# Antibody binding to a Bradyrhizobium antidote protein

The target is an addiction module antidote protein from an unclassified Bradyrhizobium.

Target sequence: MTKRFSPVVPSQLANELNEAFESAEARTICRAIGKALDNFNISEVAREAGLQRTSIYRAFGNERLPNFSTVLGVLTAMGLEIRVVPRRRRKQSPTF

Starting Fv, with heavy (HC) and light (LC) chains each numbered sequentially: VH: QVELVQSGAEVKKPGESLKISCKGSGYDSSDVTLGWVRQAPGKGLEWMGIIDPEDGSTRYSPSFQGQVTISADKSISTAYLQWSSLKASDTAMYYCATFDRLMRTLTYWGQGTLVTVSS VL: DIALTQPASVSGSPGQSITISCTGTSSEIGDDNVASWYQQHPGKAPKLMIYDNSIRASGVSNRFSGSKSGNTASLTISGLQAEDEADYYCSSYVHSTRIYVFGGGTKLTVL

Modelled complex:
């Protein structure tokens, strides 16, 4: 018996994208968003973000990095919001 | 430049197993999935399914679910199409192609692998 | 069997324009779906001609144009040439089921 396909759980989506954001690497983040869009209706996301479909292809198809407004619009259309938290600082080695 | 190179033609008998391959180059495997398309002699194109080679996840056409297995080995950039027990009706040309997840279309195509199943 | 409907064959003379239709249900090729078109010469792999309803793939002549209205996609070839003689397939990604479907194919003959 084949397993039923399930829609992406919002918390799972957020966790996956947060892992990409931890890389602090713009291409890695955009690639992860592009992969996550596999579970979405691209026409609906584009409409909600006020973008043409081709803008989404360019932004997340690893061609060129998008403007931040494009990233924010798409994340918002995917039902997500961005929150900034302090980066965990690496401790210096103890002094002996 | 994207290139897909498929394994050579096969002549088989009903009941035999078979695994054919599609080796890709010229693209970042994280950006595309690989799809398989069947074309029976003198017939049209039929989408069989796709695989994401990064995590091995698959999606099959309902017509082919349980009939074939799609798999991949990302370490050698290769996707596979496999039968456990071939039927005469499996005689066809089999193409692999890149599926662009964002454009929702098959973009670059392999040269095809002819599979002939006869007694 | 969920398949897009195309005419089995169309023909035209050199220099004329022809249109190949591709029709399905609203769930298959409606407003939220995008159509693509492929050209296949005998013995060759298919070649992507049009995607996203109307965008020409790289290297495709501007004699090829695509459109979609309602549940029908159309491929128009202007200025027909002998090299255009081939089989043409439409396709659609059905977003609700995440399944890719092809039309039955159209043989274009240039007389």

All structures here, and all judgments of whether binding rises, falls or holds, are computed rather than measured.

## HC CDR3 and the light chain

The first mutant changes HC arginine 101 to lysine and HC arginine 104 to serine. HC Arg101 lies against target Lys35 and Asp38, while HC Arg104 forms a salt bridge with Asp38, touches Ile42 and hydrogen-bonds to the target backbone at Leu37 and Phe40. The predicted outcome of these replacements is a large loss of binding. The mutant cannot be placed reliably, but serine is probably too short to replace arginine's contacts.

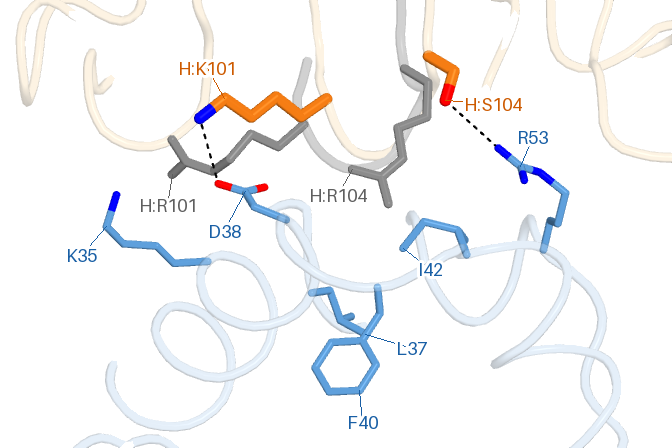
HC arginine 101 to lysine and arginine 104 to serine near target Lys35 and Asp38, with old side chains gray, new ones orange and target residues blue. The close-ups each come from a single predicted structure, whose polar contacts are dashed; the text counts only contacts that most of the models share.

HC methionine 103 to isoleucine is paired with LC valine 34 to glycine. The original residues rest on target Tyr57 and Arg53, respectively. With these replacements, predicted binding weakens sharply. No dependable structure emerges, and either change could be responsible.

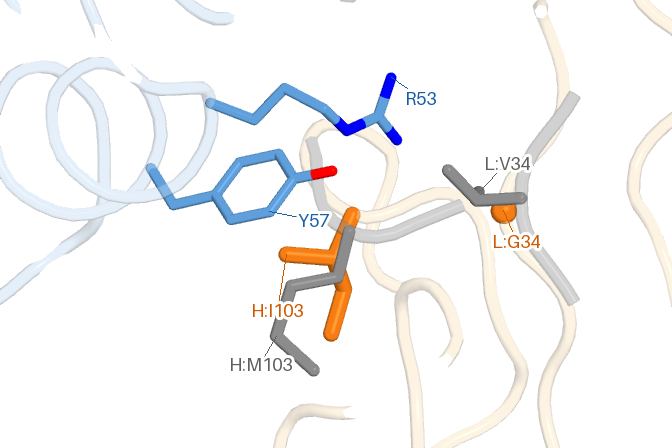
HC methionine 103 to isoleucine and LC valine 34 to glycine, beside target Arg53 and Tyr57.

Next come LC aspartate 32 to asparagine and LC aspartate 52 to alanine. The former aspartate pairs with target Arg47; the latter pairs with target Arg53 and hydrogen-bonds to Tyr57. Introduce both and what you get is a steep decline in computed binding. The geometry is uncertain, though removing both acids plausibly weakens attraction to these arginines.

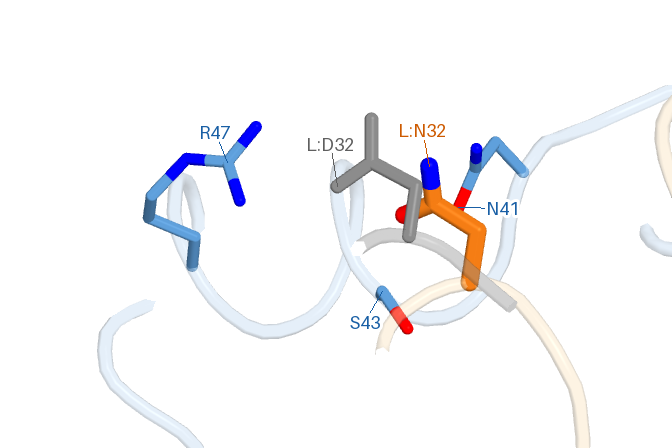
LC aspartate 32 to asparagine, with target Asn41, Ser43 and Arg47.

## HC CDR1 and target Asn62

HC aspartate 31 to tyrosine alters a residue that hydrogen-bonds to target Asn62. Bearing this replacement, the binder is predicted to bind more strongly. The tyrosine lies against target Arg31, Gly61 and Asn62, suggesting that its ring covers surface the aspartate cannot reach. This mutant becomes the parent sequence, the design on which further replacements are made and judged.

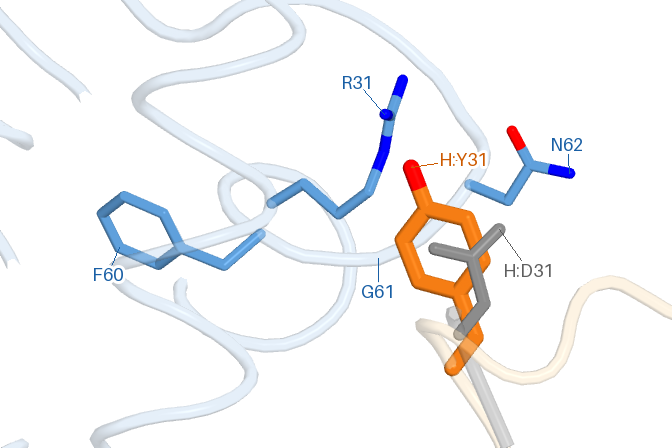
HC aspartate 31 to tyrosine, among target Arg31, Gly61 and Asn62.

## The CDR3 loops and the target helices

HC methionine 103 to lysine comes with HC leucine 106 to alanine. The methionine touches target Tyr57, whereas the leucine has no lasting target contact. The outcome of the pair is a predicted gain in binding, and both enter the parent sequence. HC Lys103 still touches Tyr57, HC Ala106 makes no regular contact, and LC His95 gains a hydrogen bond to target Asn41. These contacts do not reveal which replacement helps.

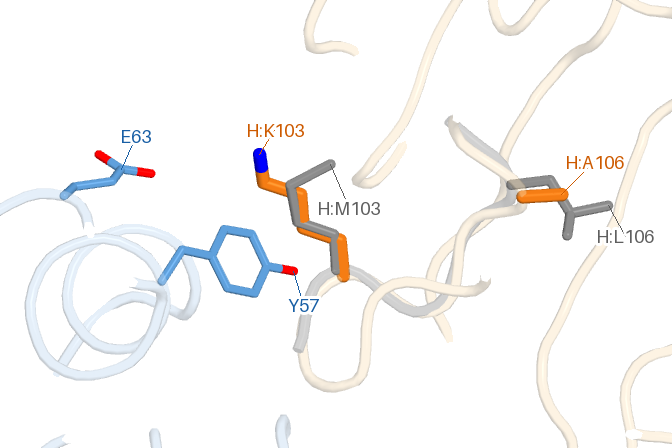
HC methionine 103 to lysine and leucine 106 to alanine, with target Tyr57 and Glu63.

Now take HC leucine 102 to histidine with LC arginine 98 to asparagine. The leucine nestles among target Gly34, Leu37, Ile56, Tyr57 and Phe60, and the arginine hydrogen-bonds to target Asn39. With this pair, modelled binding weakens greatly. Histidine bonds to the Gly34 backbone but loses Ile56, while asparagine only grazes target Asp38. A polar ring probably suits this hydrophobic pocket poorly, although the LC change may contribute.

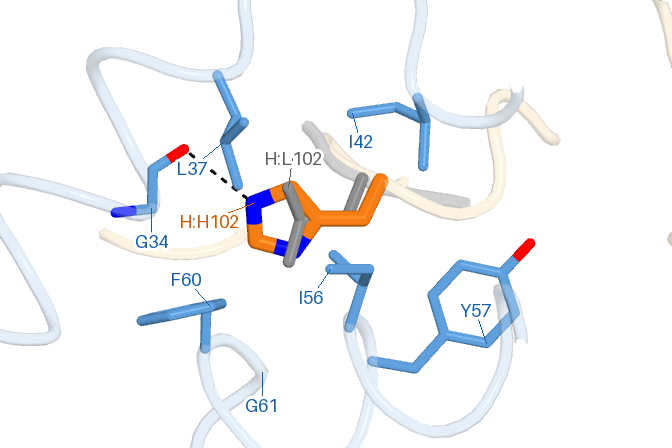
HC leucine 102 to histidine, among target Gly34, Leu37, Ile56 and Phe60.

Another mutant combines HC leucine 102 to tyrosine, in that same pocket, with HC glutamate 54 to tryptophan, where the acid pairs with target Lys35. Introduce these and you get a large decline in predicted binding. Tyrosine reaches target Gly61 but leaves Leu37 and Ile56; tryptophan lies along target Arg31, Ala32 and Lys35. Poorer pocket packing and the missing salt bridge may both matter.

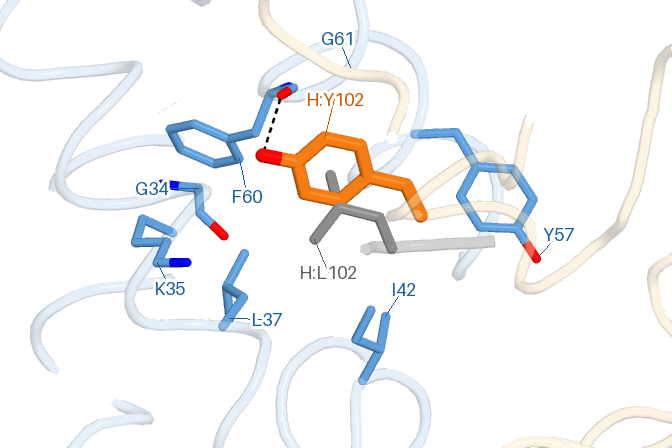
HC leucine 102 to tyrosine, with target Leu37, Tyr57, Phe60 and Gly61.

HC lysine 103 to arginine and HC arginine 104 to lysine exchange neighboring side chains. In the parent sequence, the lysine touches target Tyr57, and the arginine engages the charge of target Asp38 and the backbone of Asp38 and Phe40. Bearing both replacements, the binder is expected to bind with about unchanged strength, and neither is kept. HC Arg103 adds a salt bridge to target Glu63, while HC Lys104 holds Asp38 but releases Phe40. Preserving the charges may suffice, or a gain may offset a loss.

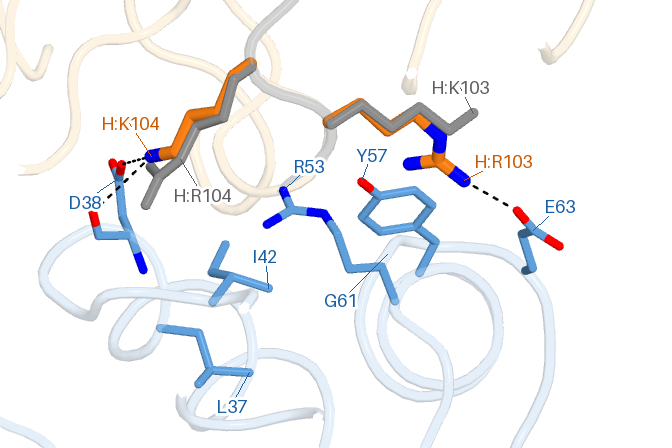
HC lysine 103 to arginine and arginine 104 to lysine, with target Asp38, Tyr57 and Glu63.

HC arginine 101 to tyrosine changes a residue that pairs with target Asp38 while sitting near the like-charged Lys35. The computed outcome is a large loss of binding. Tyrosine touches both residues but cannot form the salt bridge. Positive charge here therefore seems worth the nearby repulsion, and a new bridge from LC Arg98 to Asp38 apparently does not compensate.

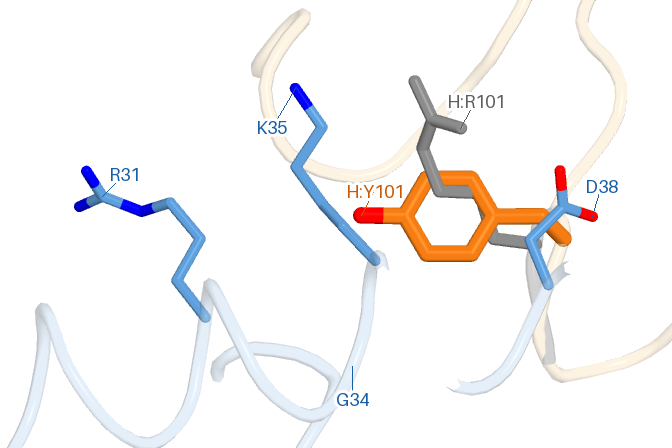
HC arginine 101 to tyrosine, beside target Lys35 and Asp38.

HC leucine 102 to tryptophan alters only the residue in the pocket lined by target Leu37, Ile56 and Phe60. With this replacement, predicted binding weakens severely. No trustworthy arrangement of the complex results; the likely reason is that tryptophan, though hydrophobic, is too bulky.

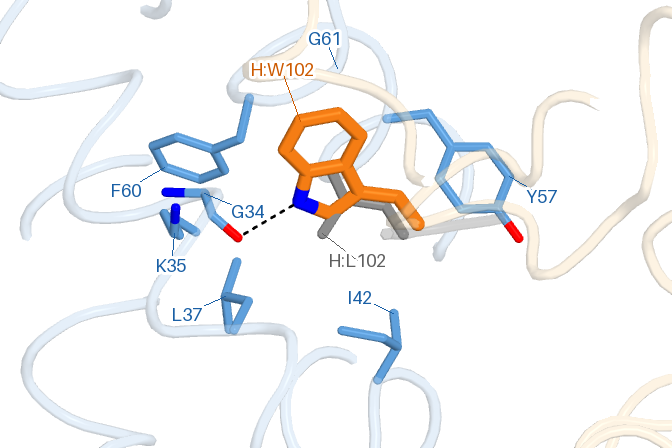
HC leucine 102 to tryptophan, with target Leu37, Tyr57 and Phe60.

HC arginine 104 to isoleucine replaces the side chain bonded to target Asp38 and Phe40. Introduce it and what you get is a sharp decline in modelled binding. Isoleucine merely brushes target Arg53. Together with the serine and lysine mutants, this suggests that the position needs length and positive charge.

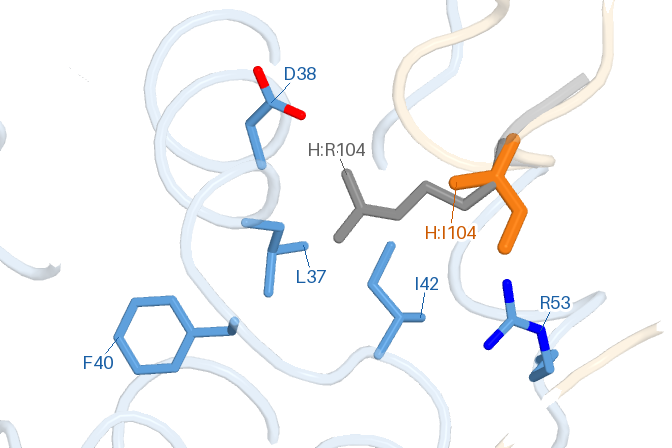
HC arginine 104 to isoleucine, with target Asp38, Phe40 and Arg53.

HC leucine 102 to methionine, again in the pocket, accompanies LC aspartate 32 to phenylalanine. The aspartate bonds to target Asn41 and Ser43 and pairs with Arg47. Bearing these replacements, the binder is predicted to bind far less strongly. Methionine loses target Ile56 and a backbone hydrogen bond with Arg53, while phenylalanine touches Arg47 without a salt bridge. Either loss could account for the result.

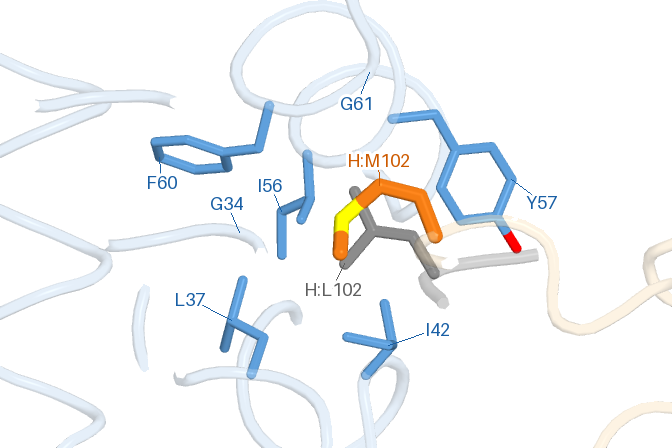
HC leucine 102 to methionine, among target Leu37, Ile56, Tyr57 and Phe60.

## The loops around the pocket

HC serine 30 to threonine adds a methyl group to a residue touching target Arg31. The predicted outcome is no real change in binding, and the parent sequence keeps serine. Threonine makes the same contact, so the methyl appears to be merely tolerated.

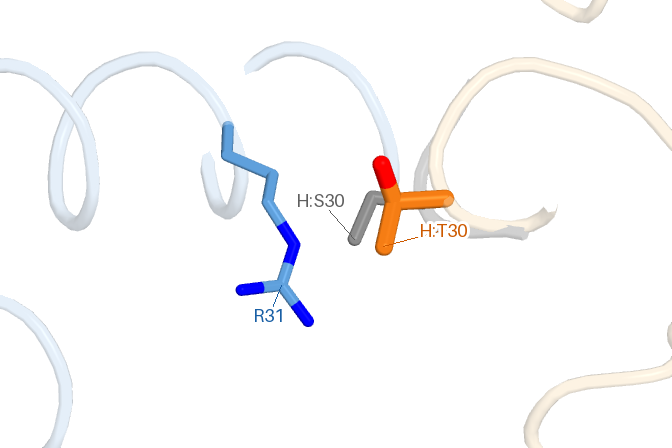
HC serine 30 to threonine, beside target Arg31.

HC aspartate 52 to threonine is combined with LC arginine 98 to asparagine. The aspartate sits near the like-charged target Asp38, and the arginine bonds to target Asn39. With both, computed binding weakens. Threonine finds no stable partner, asparagine touches target Phe5, and HC Arg101 and Arg104 each lose some contact with Asp38. These losses may outweigh any relief from repulsion.

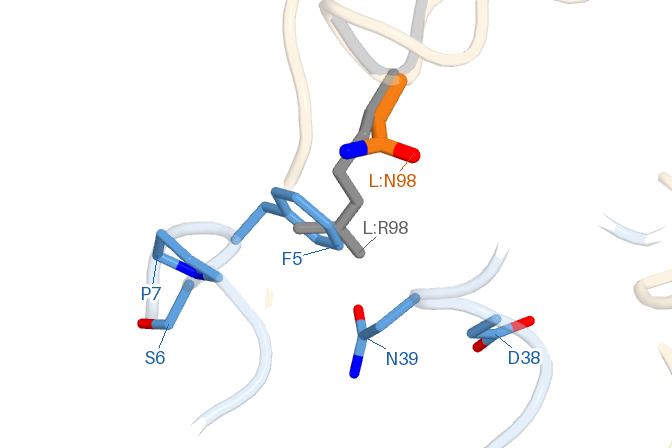
LC arginine 98 to asparagine, with target Phe5, Asp38 and Asn39.

Consider HC glutamate 54 to aspartate with LC aspartate 52 to serine. The glutamate pairs with target Lys35; the LC aspartate engages target Arg53 and Tyr57. Introduce the two and you get a predicted improvement in binding, so both join the parent sequence. HC Asp54 keeps the salt bridge and also lies against Lys35, while LC Ser52 keeps the Tyr57 hydrogen bond but gives up Arg53. The shorter acid may fit better, but neither replacement is tested alone.

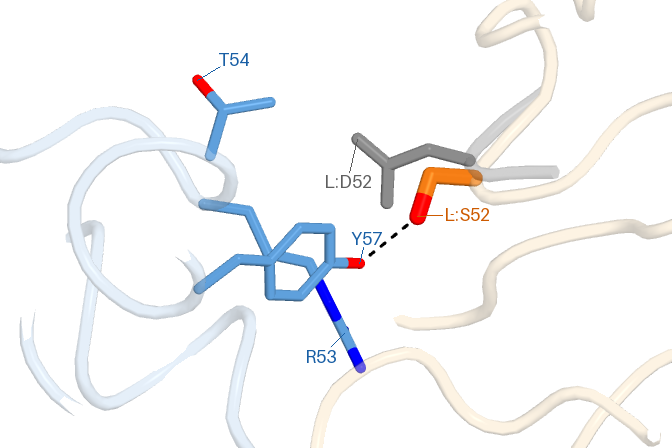
LC aspartate 52 to serine, with target Arg53, Thr54 and Tyr57.

HC arginine 104 to lysine now comes with LC serine 52 to aspartate. The arginine holds target Asp38 and Phe40, and the serine bonds to target Tyr57. Bearing this pair, the binder has about the same predicted affinity, and the parent sequence stands. Lysine retains Asp38 but loses Phe40, while aspartate regains the bridge to target Arg53. The effects may be small, or they may cancel.

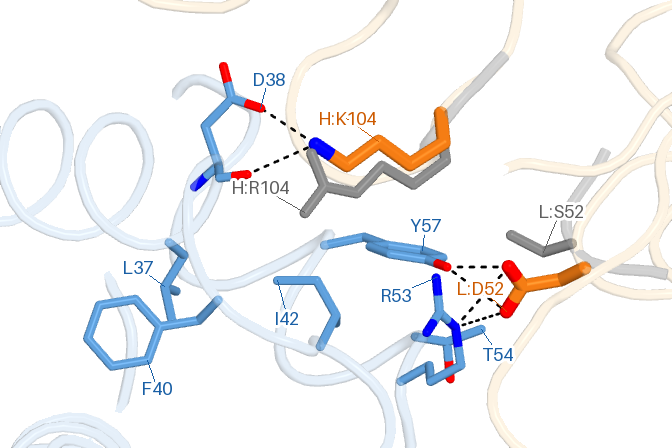
HC arginine 104 to lysine and LC serine 52 to aspartate, with target Asp38, Phe40, Arg53 and Tyr57.

HC tyrosine 31 to glycine is paired with HC serine 57 to aspartate. The tyrosine covers target Arg31, Gly61 and Asn62, and the serine touches target Lys3. The modelled outcome is a large loss of binding. Neither new residue keeps a regular contact, and target Lys35 switches from HC Asp54 to HC Asp52 and Asp55. Losing the ring probably hurts, as may the added acid.

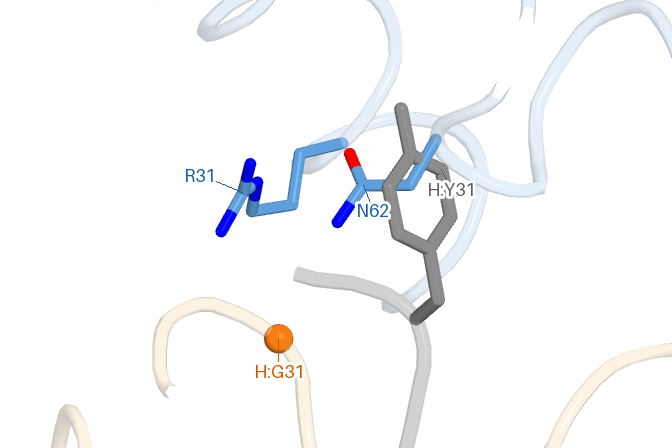
HC tyrosine 31 to glycine near target Arg31 and Asn62, with the old binder overlaid on the new pose.

HC aspartate 54 to glutamate with HC serine 57 to aspartate alters the residues touching target Lys35 and Lys3, respectively. With these replacements, predicted binding weakens greatly. Both positions disengage, and Lys35 again turns to HC Asp52 and Asp55. Since earlier parent sequences accommodate HC Glu54, suspicion falls on HC Asp57 in an already acidic loop, though its effect is not isolated.

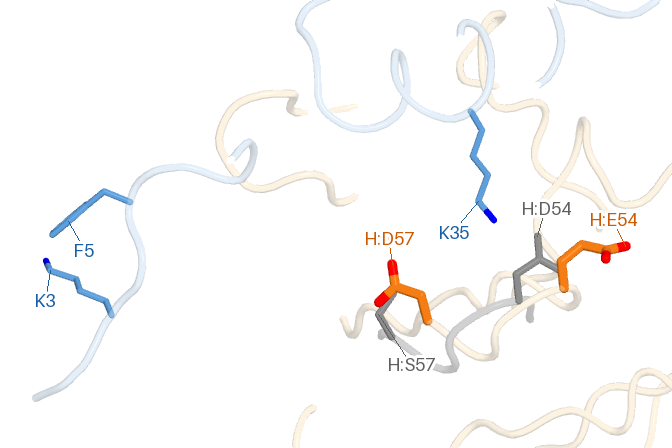
HC aspartate 54 to glutamate and serine 57 to aspartate, with target Lys3, Phe5 and Lys35.

## The whole interface

The best design carries HC Tyr31, Asp54, Lys103 and Ala106 together with LC Ser52, and is predicted to bind far better than the start.

Its sequence: VH: QVELVQSGAEVKKPGESLKISCKGSGYDSSYVTLGWVRQAPGKGLEWMGIIDPDDGSTRYSPSFQGQVTISADKSISTAYLQWSSLKASDTAMYYCATFDRLKRTATYWGQGTLVTVSS VL: DIALTQPASVSGSPGQSITISCTGTSSEIGDDNVASWYQQHPGKAPKLMIYSNSIRASGVSNRFSGSKSGNTASLTISGLQAEDEADYYCSSYVHSTRIYVFGGGTKLTVL

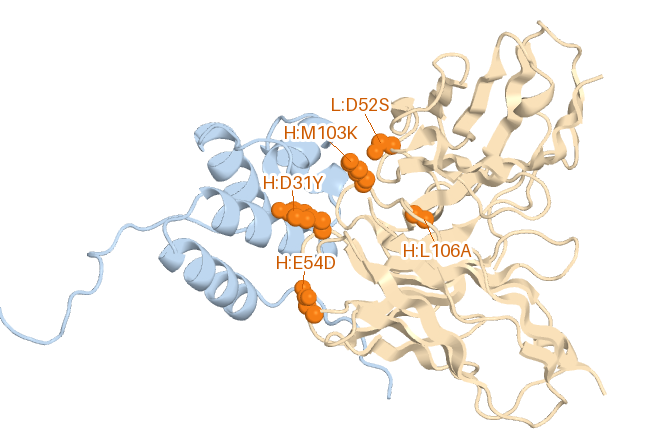
The final complex, with the target pale blue, the binder pale orange and side chains that differ from the start as orange spheres.

The predictions favor leucine at HC 102, filling the hydrophobic pocket between the target's helices, flanked by positive side chains that reach target Asp38: arginine at HC 101, and arginine or possibly lysine at HC 104. Around this core they favor tyrosine at HC 31, covering target Arg31, Gly61 and Asn62.

On the less certain evidence of paired replacements, they also favor a long, positive side chain at HC 103 and a small hydrogen-bonding one at LC 52, both against target Tyr57, with aspartates at HC 54 and LC 32 facing target Lys35 and Arg47. They argue against bulky or polar rings at HC 102, uncharged residues at HC 101 or 104 and, more tentatively, an extra acid at HC 57 or asparagine at LC 98.